# Side-chain swaps in a nanobody against an Rdx family protein

The site on this Rdx family protein posed a problem of mixed chemistry. A cysteine-containing motif with little side-chain bulk lay beside aromatic rings, an arginine and acidic loops, so a binder had to cover nonpolar surface while accommodating charged groups and exposed backbone.

Target sequence: MARVEIEYCVPCGYRNRALQVAEGVLAGLETELDECRLTMGDHGVFVVRLDDEVVFDVSEDEFDVDAIVRTVRRAL

Starting nanobody: QVQLQESGGGLVQAGGSLRLSCVASGRLSDDDPTVWFRQAPGKERKFVAAINGEETSFAESVKGRFTISRDNAKNTVHLQMNSLKPEDTAVYYCHSFSSNTPDQYWGKGTQVTVSS

Co-folded model of the target and the binder:
């Protein structure tokens, strides 16, 4: 099972960036995934996970949708 | 490129107040959200507060003591910190995503030290 989750802080205004990640993930990997899920959160979160493993965290990583998609692809 | 610059940090006794500022320059829109994080020595960076339009949000540990506001004329966000505690000691960073580019932006940080 291959599941991507994008958790983002709603009051931080991270929705549009979360949607950009979801679009990139689906455009590149839709046929290889079982789920791509958006999870509404708070407190500054912006985290992308593949099967519960963090592949991007806004507090630690440079934001680049293409890089996020490549990281997910390599881990499949 | 967009630059964020924090100011207003310093040394203050417990119970005191400080007002931090985050000034955006460059291509960051007045409507772009601003999020404050802080990092204590040896710890990970943690959320403090956010402002997005008129919406505000606060970490539970600062709720009721901190307020956040935006001055669109000066392209500045202020974090008013009252009733400061030694546990509030950290480097405070502001962060934003630009609506005009895919990039994110961090300030250099401003030190806040609260002595008992």
């Amino acid at each position: 099972m291959a599941r991507v989750e994008i958790e983002y802080c709603v009051p931080c205004g991270y929705r549009n960036r979360a949607l950009q990640v979801a679009e990139g993930v689906l455009a590149g990997l839709e046929t290889e995934l079982d789920e791509c899920r958006l999870t509404m959160g708070d407190h500054g979160v912006f985290v992308v996970r593949l099967d519960d493993e963090v592949v991007f965290d806004v507090s630690e990583d440079e934001f680049d949708v293409d890089a996020i998609v490549r990281t997910v692809r390599r881990a499949l | 490129q967009v630059q964020l610059q924090e100011s207003g940090g310093g040394l203050v006794q417990a119970g005191g107040s400080l007002r931090l500022s985050c000034v955006a320059s460059g291509r960051l829109s007045d409507d772009d959200p601003t999020v404050w994080f802080r990092q204590a020595p040896g710890k990970e960076r943690k959320f403090v507060a956010a402002i997005n339009g008129e919406e505000t949000s606060f970490a539970e540990s600062v709720k009721g003591r901190f307020t956040i506001s935006r001055d669109n004329a000066k392209n500045t966000v202020h974090l008013q910190m009252n009733s400061l505690k030694p546990e509030d000691t950290a480097v405070y960073y502001c962060h934003s995503f630009s609506s005009n580019t895919p990039d994110q932006y961090w300030g250099k940080g401003t030190q806040v030290t609260v002595s008992s």

All structures and binding effects here were computed, not measured. Residues are numbered sequentially along each chain, without an antibody numbering scheme. Each variant was built on and compared with the parent, the best design up to that point.

## S57W

The binder carrying S57W was predicted to underperform the parent. In CDR2, S57 had rested against target P11, whereas the tryptophan variant could not be placed reliably on the target. The indole may have been too large for this spot.

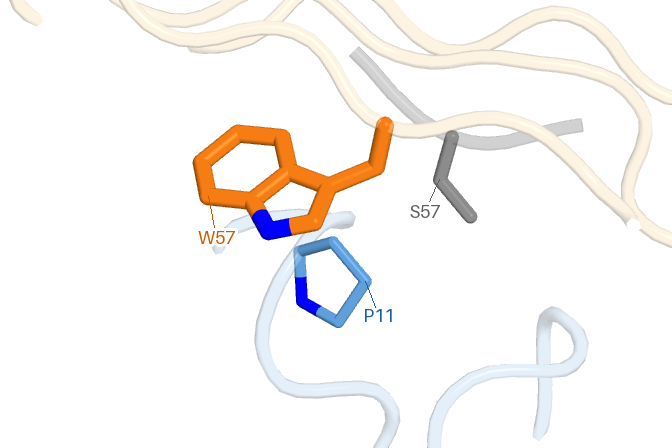
S57W beside target P11, with the old side chain in gray, the new one in orange and target residues in blue. Dashes in these pictures mark polar contacts in a single prediction; the description keeps to bonds found in a majority of the models.

## F58Y/F97Q

Per the model, F58Y/F97Q probably lowered affinity. Binder F58 had hydrogen-bonded to target H43 through its backbone, while F97 in CDR3 lay against target Y14, R17, F46, V58 and F63. No dependable binding geometry emerged. Glutamine would cover that largely nonpolar patch poorly, although this pair did not separate the swaps.

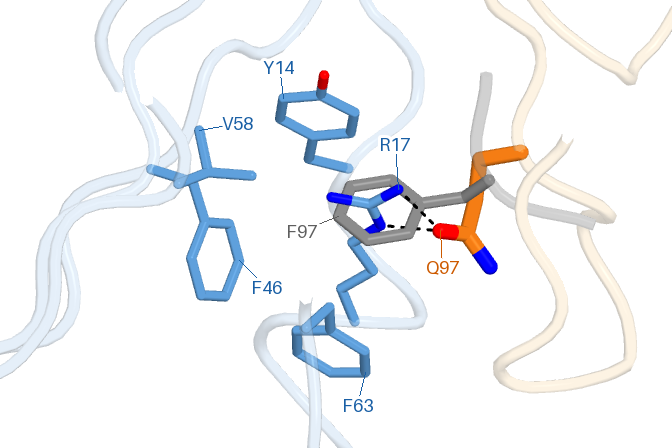
F97Q with target Y14, R17, F46, V58 and F63.

## P33V/P102N

The model suggested that P33V/P102N left affinity lower than before. P33 in CDR1 had covered target C12 and G13, and P102 in CDR3 had grazed target R17 and F63. The variant's placement was uncertain. Removing either proline could have loosened its loop.

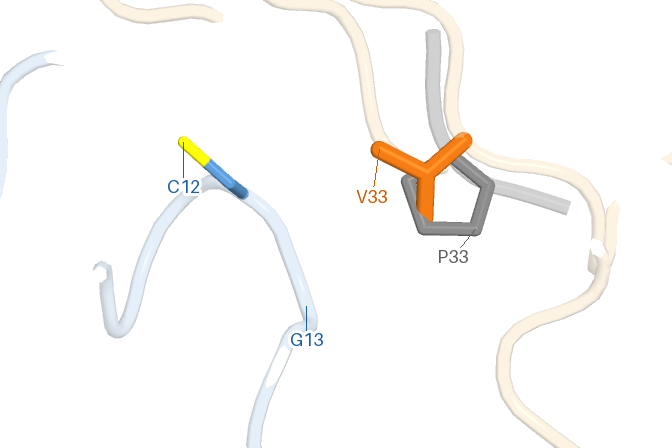
P33V with target C12 and G13.

## F58I

With F58I, the binder was expected to perform like the parent, and the swap was not kept. The backbone hydrogen bond to target H43 gave way to a marginal contact, suggesting that neither this bond nor the ring was essential.

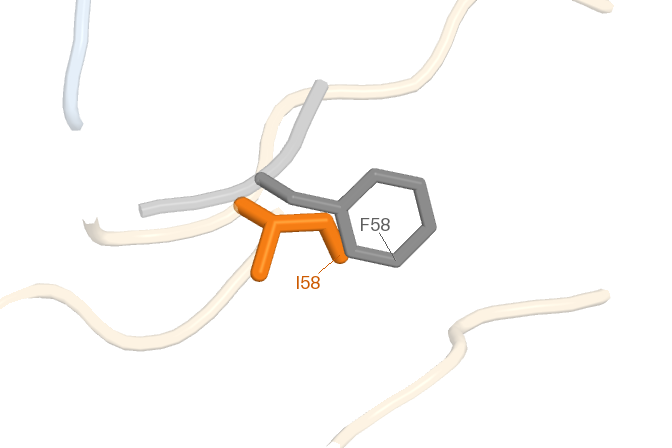
F58I, with no target residue near enough to be drawn.

## N52F/S57L

N52F/S57L probably reduced affinity, according to the model. Binder N52 had skimmed target P11, C12 and G13, with S57 against P11. The variant had no well-defined binding mode, perhaps because larger hydrophobic groups in CDR2 crowded the cysteine motif.

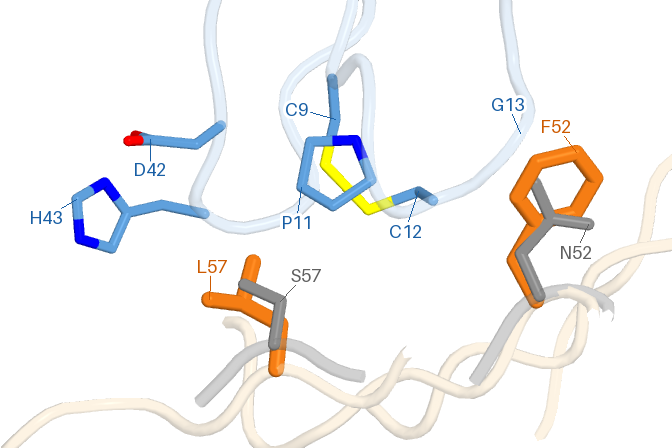
N52F/S57L with target C9, P11, C12, G13, D42 and H43.

## P33A/V35T

P33A/V35T left predicted affinity about where it was. Binder A33 retained the contact with target C12 but lost G13, and T35 only brushed C12 and Y14, against which valine had packed. Binder S57 gained a hydrogen bond to target D42, possibly offsetting these losses. The parent was retained.

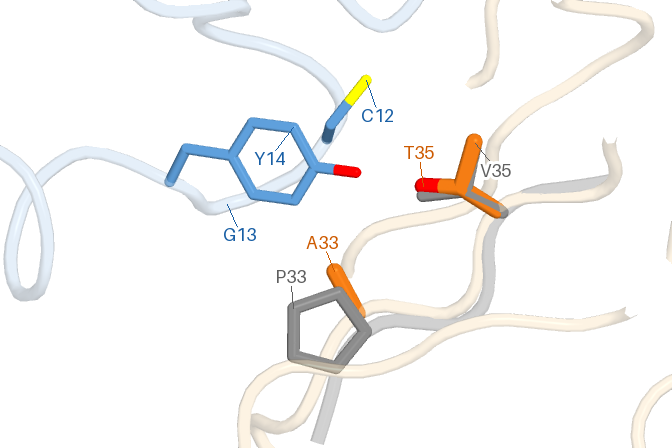
P33A/V35T with target C12, G13 and Y14.

## P33Q/Q104H

The P33Q/Q104H binder was predicted to match the parent. Q33 made only glancing contact with target C12, G13 and Y14, while binder N52 settled against C12. In CDR3, Q104 had hydrogen-bonded to the target D61 backbone and contacted F63. Histidine kept these interactions, adding a bond to the F63 backbone and contact with E62. Gains and losses may have cancelled, and neither swap was kept.

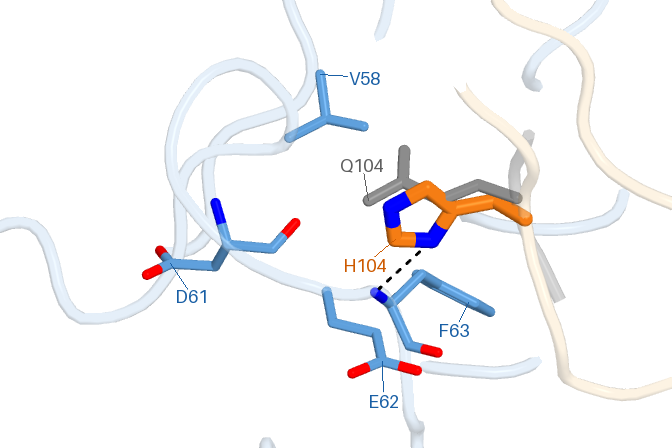
Q104H with target V58, D61, E62 and F63.

## P33F/F58D

Per the model, P33F/F58D probably lowered affinity sharply. P33 had lain on target C12 and G13, and F58 had bonded to H43, but the variant could not be positioned with confidence. A phenyl ring may have crowded the cysteine motif, or the new carboxylate may have been unwelcome on this acid-rich target.

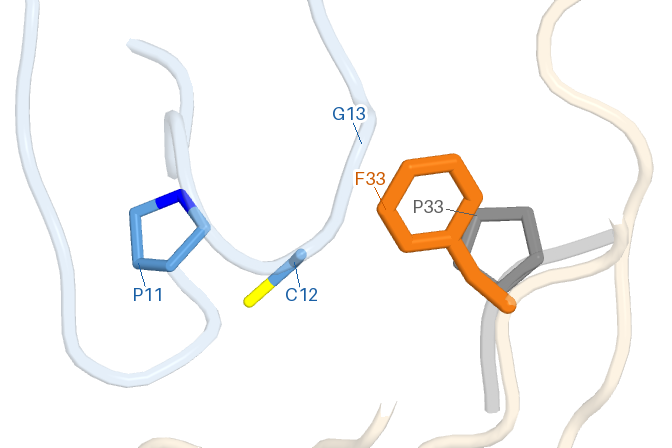
P33F with target P11, C12 and G13.

## F58Y

The model suggested that F58Y alone left affinity essentially unchanged, and it was not adopted. Like isoleucine, tyrosine retained only a light contact with target H43. This tolerance pointed to F97Q as the likelier cause of the earlier F58Y/F97Q loss.

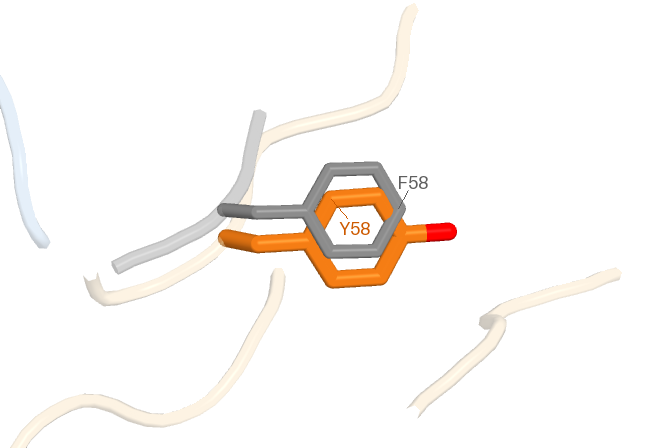
F58Y, with no target residue within drawing range.

## N100T

With N100T, the binder was expected to perform like the parent, which stayed in place. Neither asparagine nor threonine at this CDR3 position made persistent contact with the target.

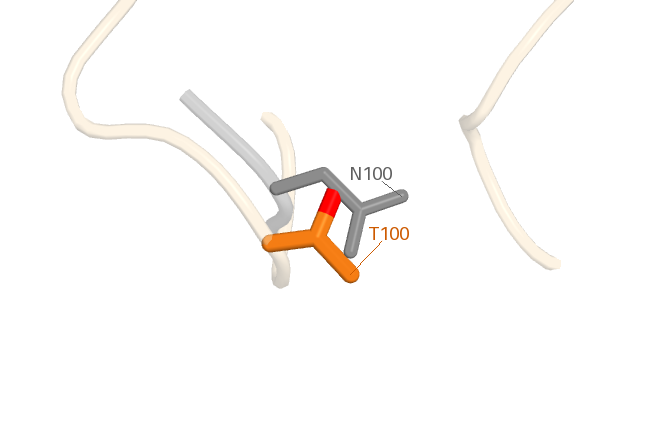
N100T, with no target residue close enough to be shown.

## S99Q/N100T

S99Q/N100T probably boosted affinity, according to the model, and this variant became the parent. Binder S99 had made no lasting contact, whereas the longer Q99 just reached target G13 and N16; T100 remained unengaged. Elsewhere, binder S57 gained hydrogen bonds to target D42 and the H43 backbone, and F97 met G13. Binder P33 and V35 lost their packing against C12, and V35 also against Y14.

Because N100T alone had been neutral, S99Q was the likelier contributor, perhaps through a small shift in how the binder sat.

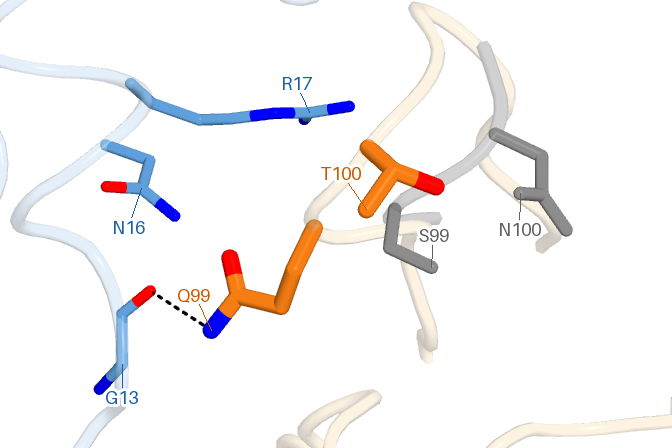
S99Q/N100T with target G13, N16 and R17.

## S57D

S57D left predicted affinity where it was and was not carried forward. Aspartate preserved serine's contact with target P11 and its bond to the H43 backbone. It lost the bond to D42 but gained packing and a further hydrogen bond with H43, apparently an even trade.

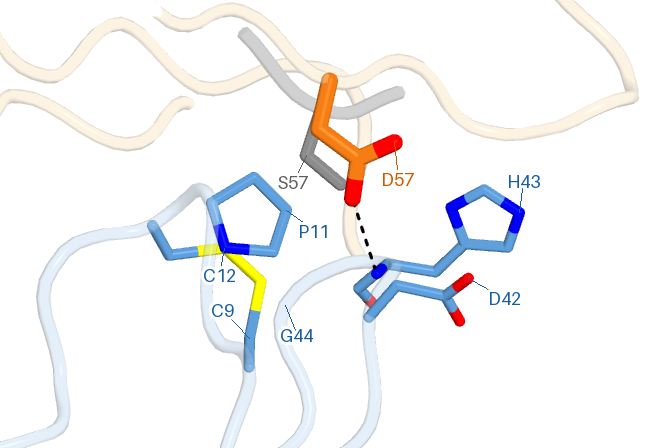
S57D with target C9, P11, C12, D42, H43 and G44.

## Q104W

The Q104W binder was predicted to outperform the parent and replaced it. In that parent, Q104 had hydrogen-bonded to the target F63 backbone. Tryptophan instead lay against target Y14, R17, V58 and F63. The backbones of binder S98 and T101 regained bonds to R17, while S57 lost its bond to the H43 backbone. Burying a broad indole among aromatic and aliphatic groups probably outweighed the lost polar contacts.

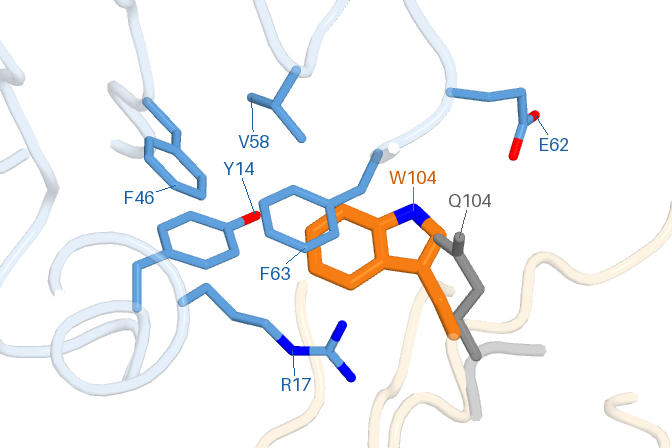
Q104W with target Y14, R17, F46, V58, E62 and F63.

## N52D/S98H

Per the model, N52D/S98H probably lowered affinity, so the parent was retained. Binder residue 52 shifted its contact from target C12 to G13, H98 preserved the backbone bond to R17, and binder V35 regained contact with Y14. These modest changes did not clearly explain the loss.

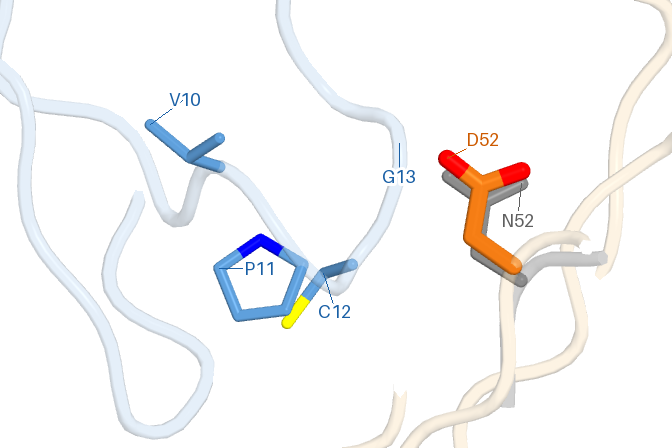
N52D with target V10, P11, C12 and G13.

## S29P/S57D

The model suggested that S29P/S57D left affinity far higher than before, and this variant became the parent. Residue 29 in CDR1 had no stable target contact as serine or proline. D57 again stayed against target P11 and exchanged the D42 bond for packing and hydrogen bonds with H43. Binder framework residues F37 and W106 gained contacts with target S59 and V58, respectively, while binder P33 lost G13 and F47 lost C12.

Proline may have stiffened CDR1. However, S29P was never tested alone, and S57D had been neutral only on a parent lacking W104, so neither swap could be credited separately.

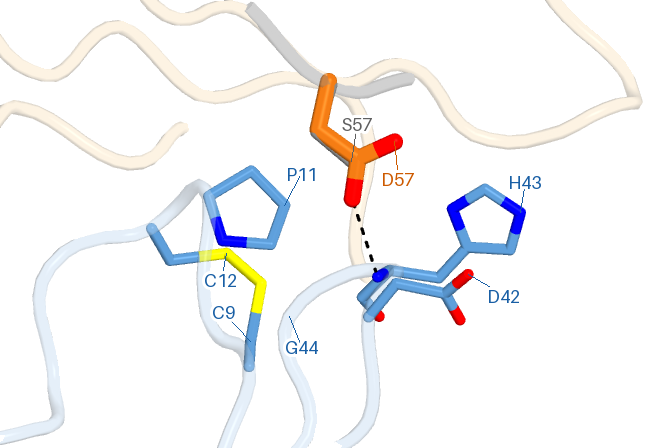
S57D with target C9, P11, C12, D42, H43 and G44.

## D57E/F97W

The D57E/F97W binder was predicted to fall far below the parent and was not kept. E57 maintained the contacts with target P11 and H43, but its longer side chain brought negative charge close to target D42. W97 contacted target G13, Y14 and R17 as phenylalanine had, while binder W104 lost contact with target F46. Charge repulsion, crowding between the tryptophans, or both could have been responsible.

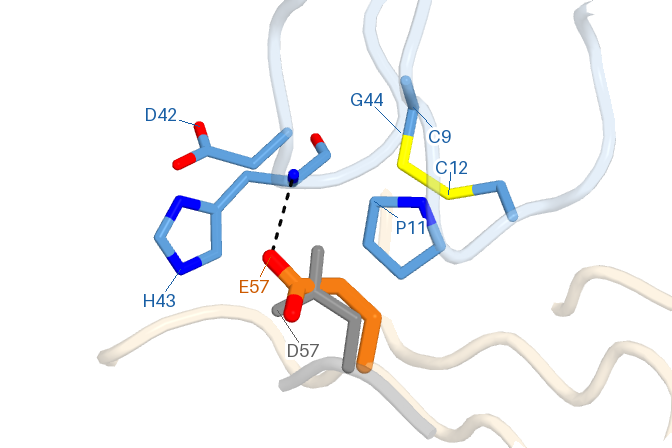
D57E with target C9, P11, C12, D42, H43 and G44.

## The resulting design

The best design carried S29P/S57D/S99Q/N100T/Q104W. It was predicted to bind far better than the starting nanobody, with a confidently modelled interface.

Final sequence: QVQLQESGGGLVQAGGSLRLSCVASGRLPDDDPTVWFRQAPGKERKFVAAINGEETDFAESVKGRFTISRDNAKNTVHLQMNSLKPEDTAVYYCHSFSQTTPDWYWGKGTQVTVSS

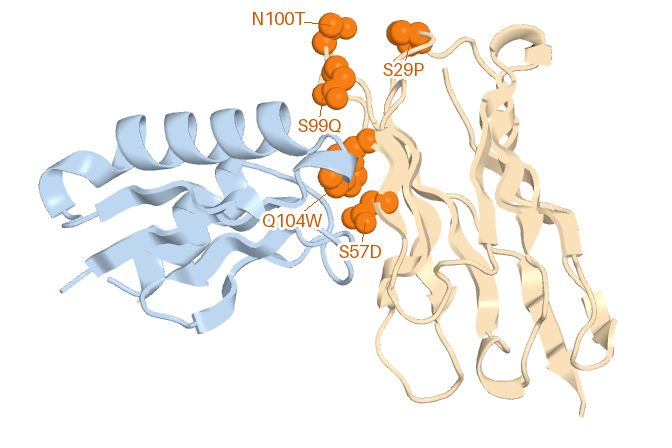
The whole final complex, with the target in pale blue, the binder in pale orange and side chains that differ from the start as orange spheres.

## What the predictions favored

The predictions favored aromatic coverage of the target patch formed by Y14, R17, F46, V58 and F63. Tryptophan at binder position 104 gave the clearest single-swap gain, alongside phenylalanine at 97. Target R17 was also held by the backbone of binder S98, T101, P102 and D103, and binder Q99 hydrogen-bonded to the target G13 backbone, so CDR3 conformation probably mattered as well.

Near target P11, D42 and H43, the model favored a short polar side chain at binder position 57, with aspartate accompanying P29 in the best design. Binder A50 and N52 covered target C12. Position 58 tolerated isoleucine and tyrosine, and position 100 tolerated threonine.

The clearest swap to avoid was tryptophan at 57. Bulky hydrophobic groups at 33 or 52, leucine or glutamate at 57, and glutamine or tryptophan at 97 also appeared in variants predicted to bind less well, although always alongside another swap.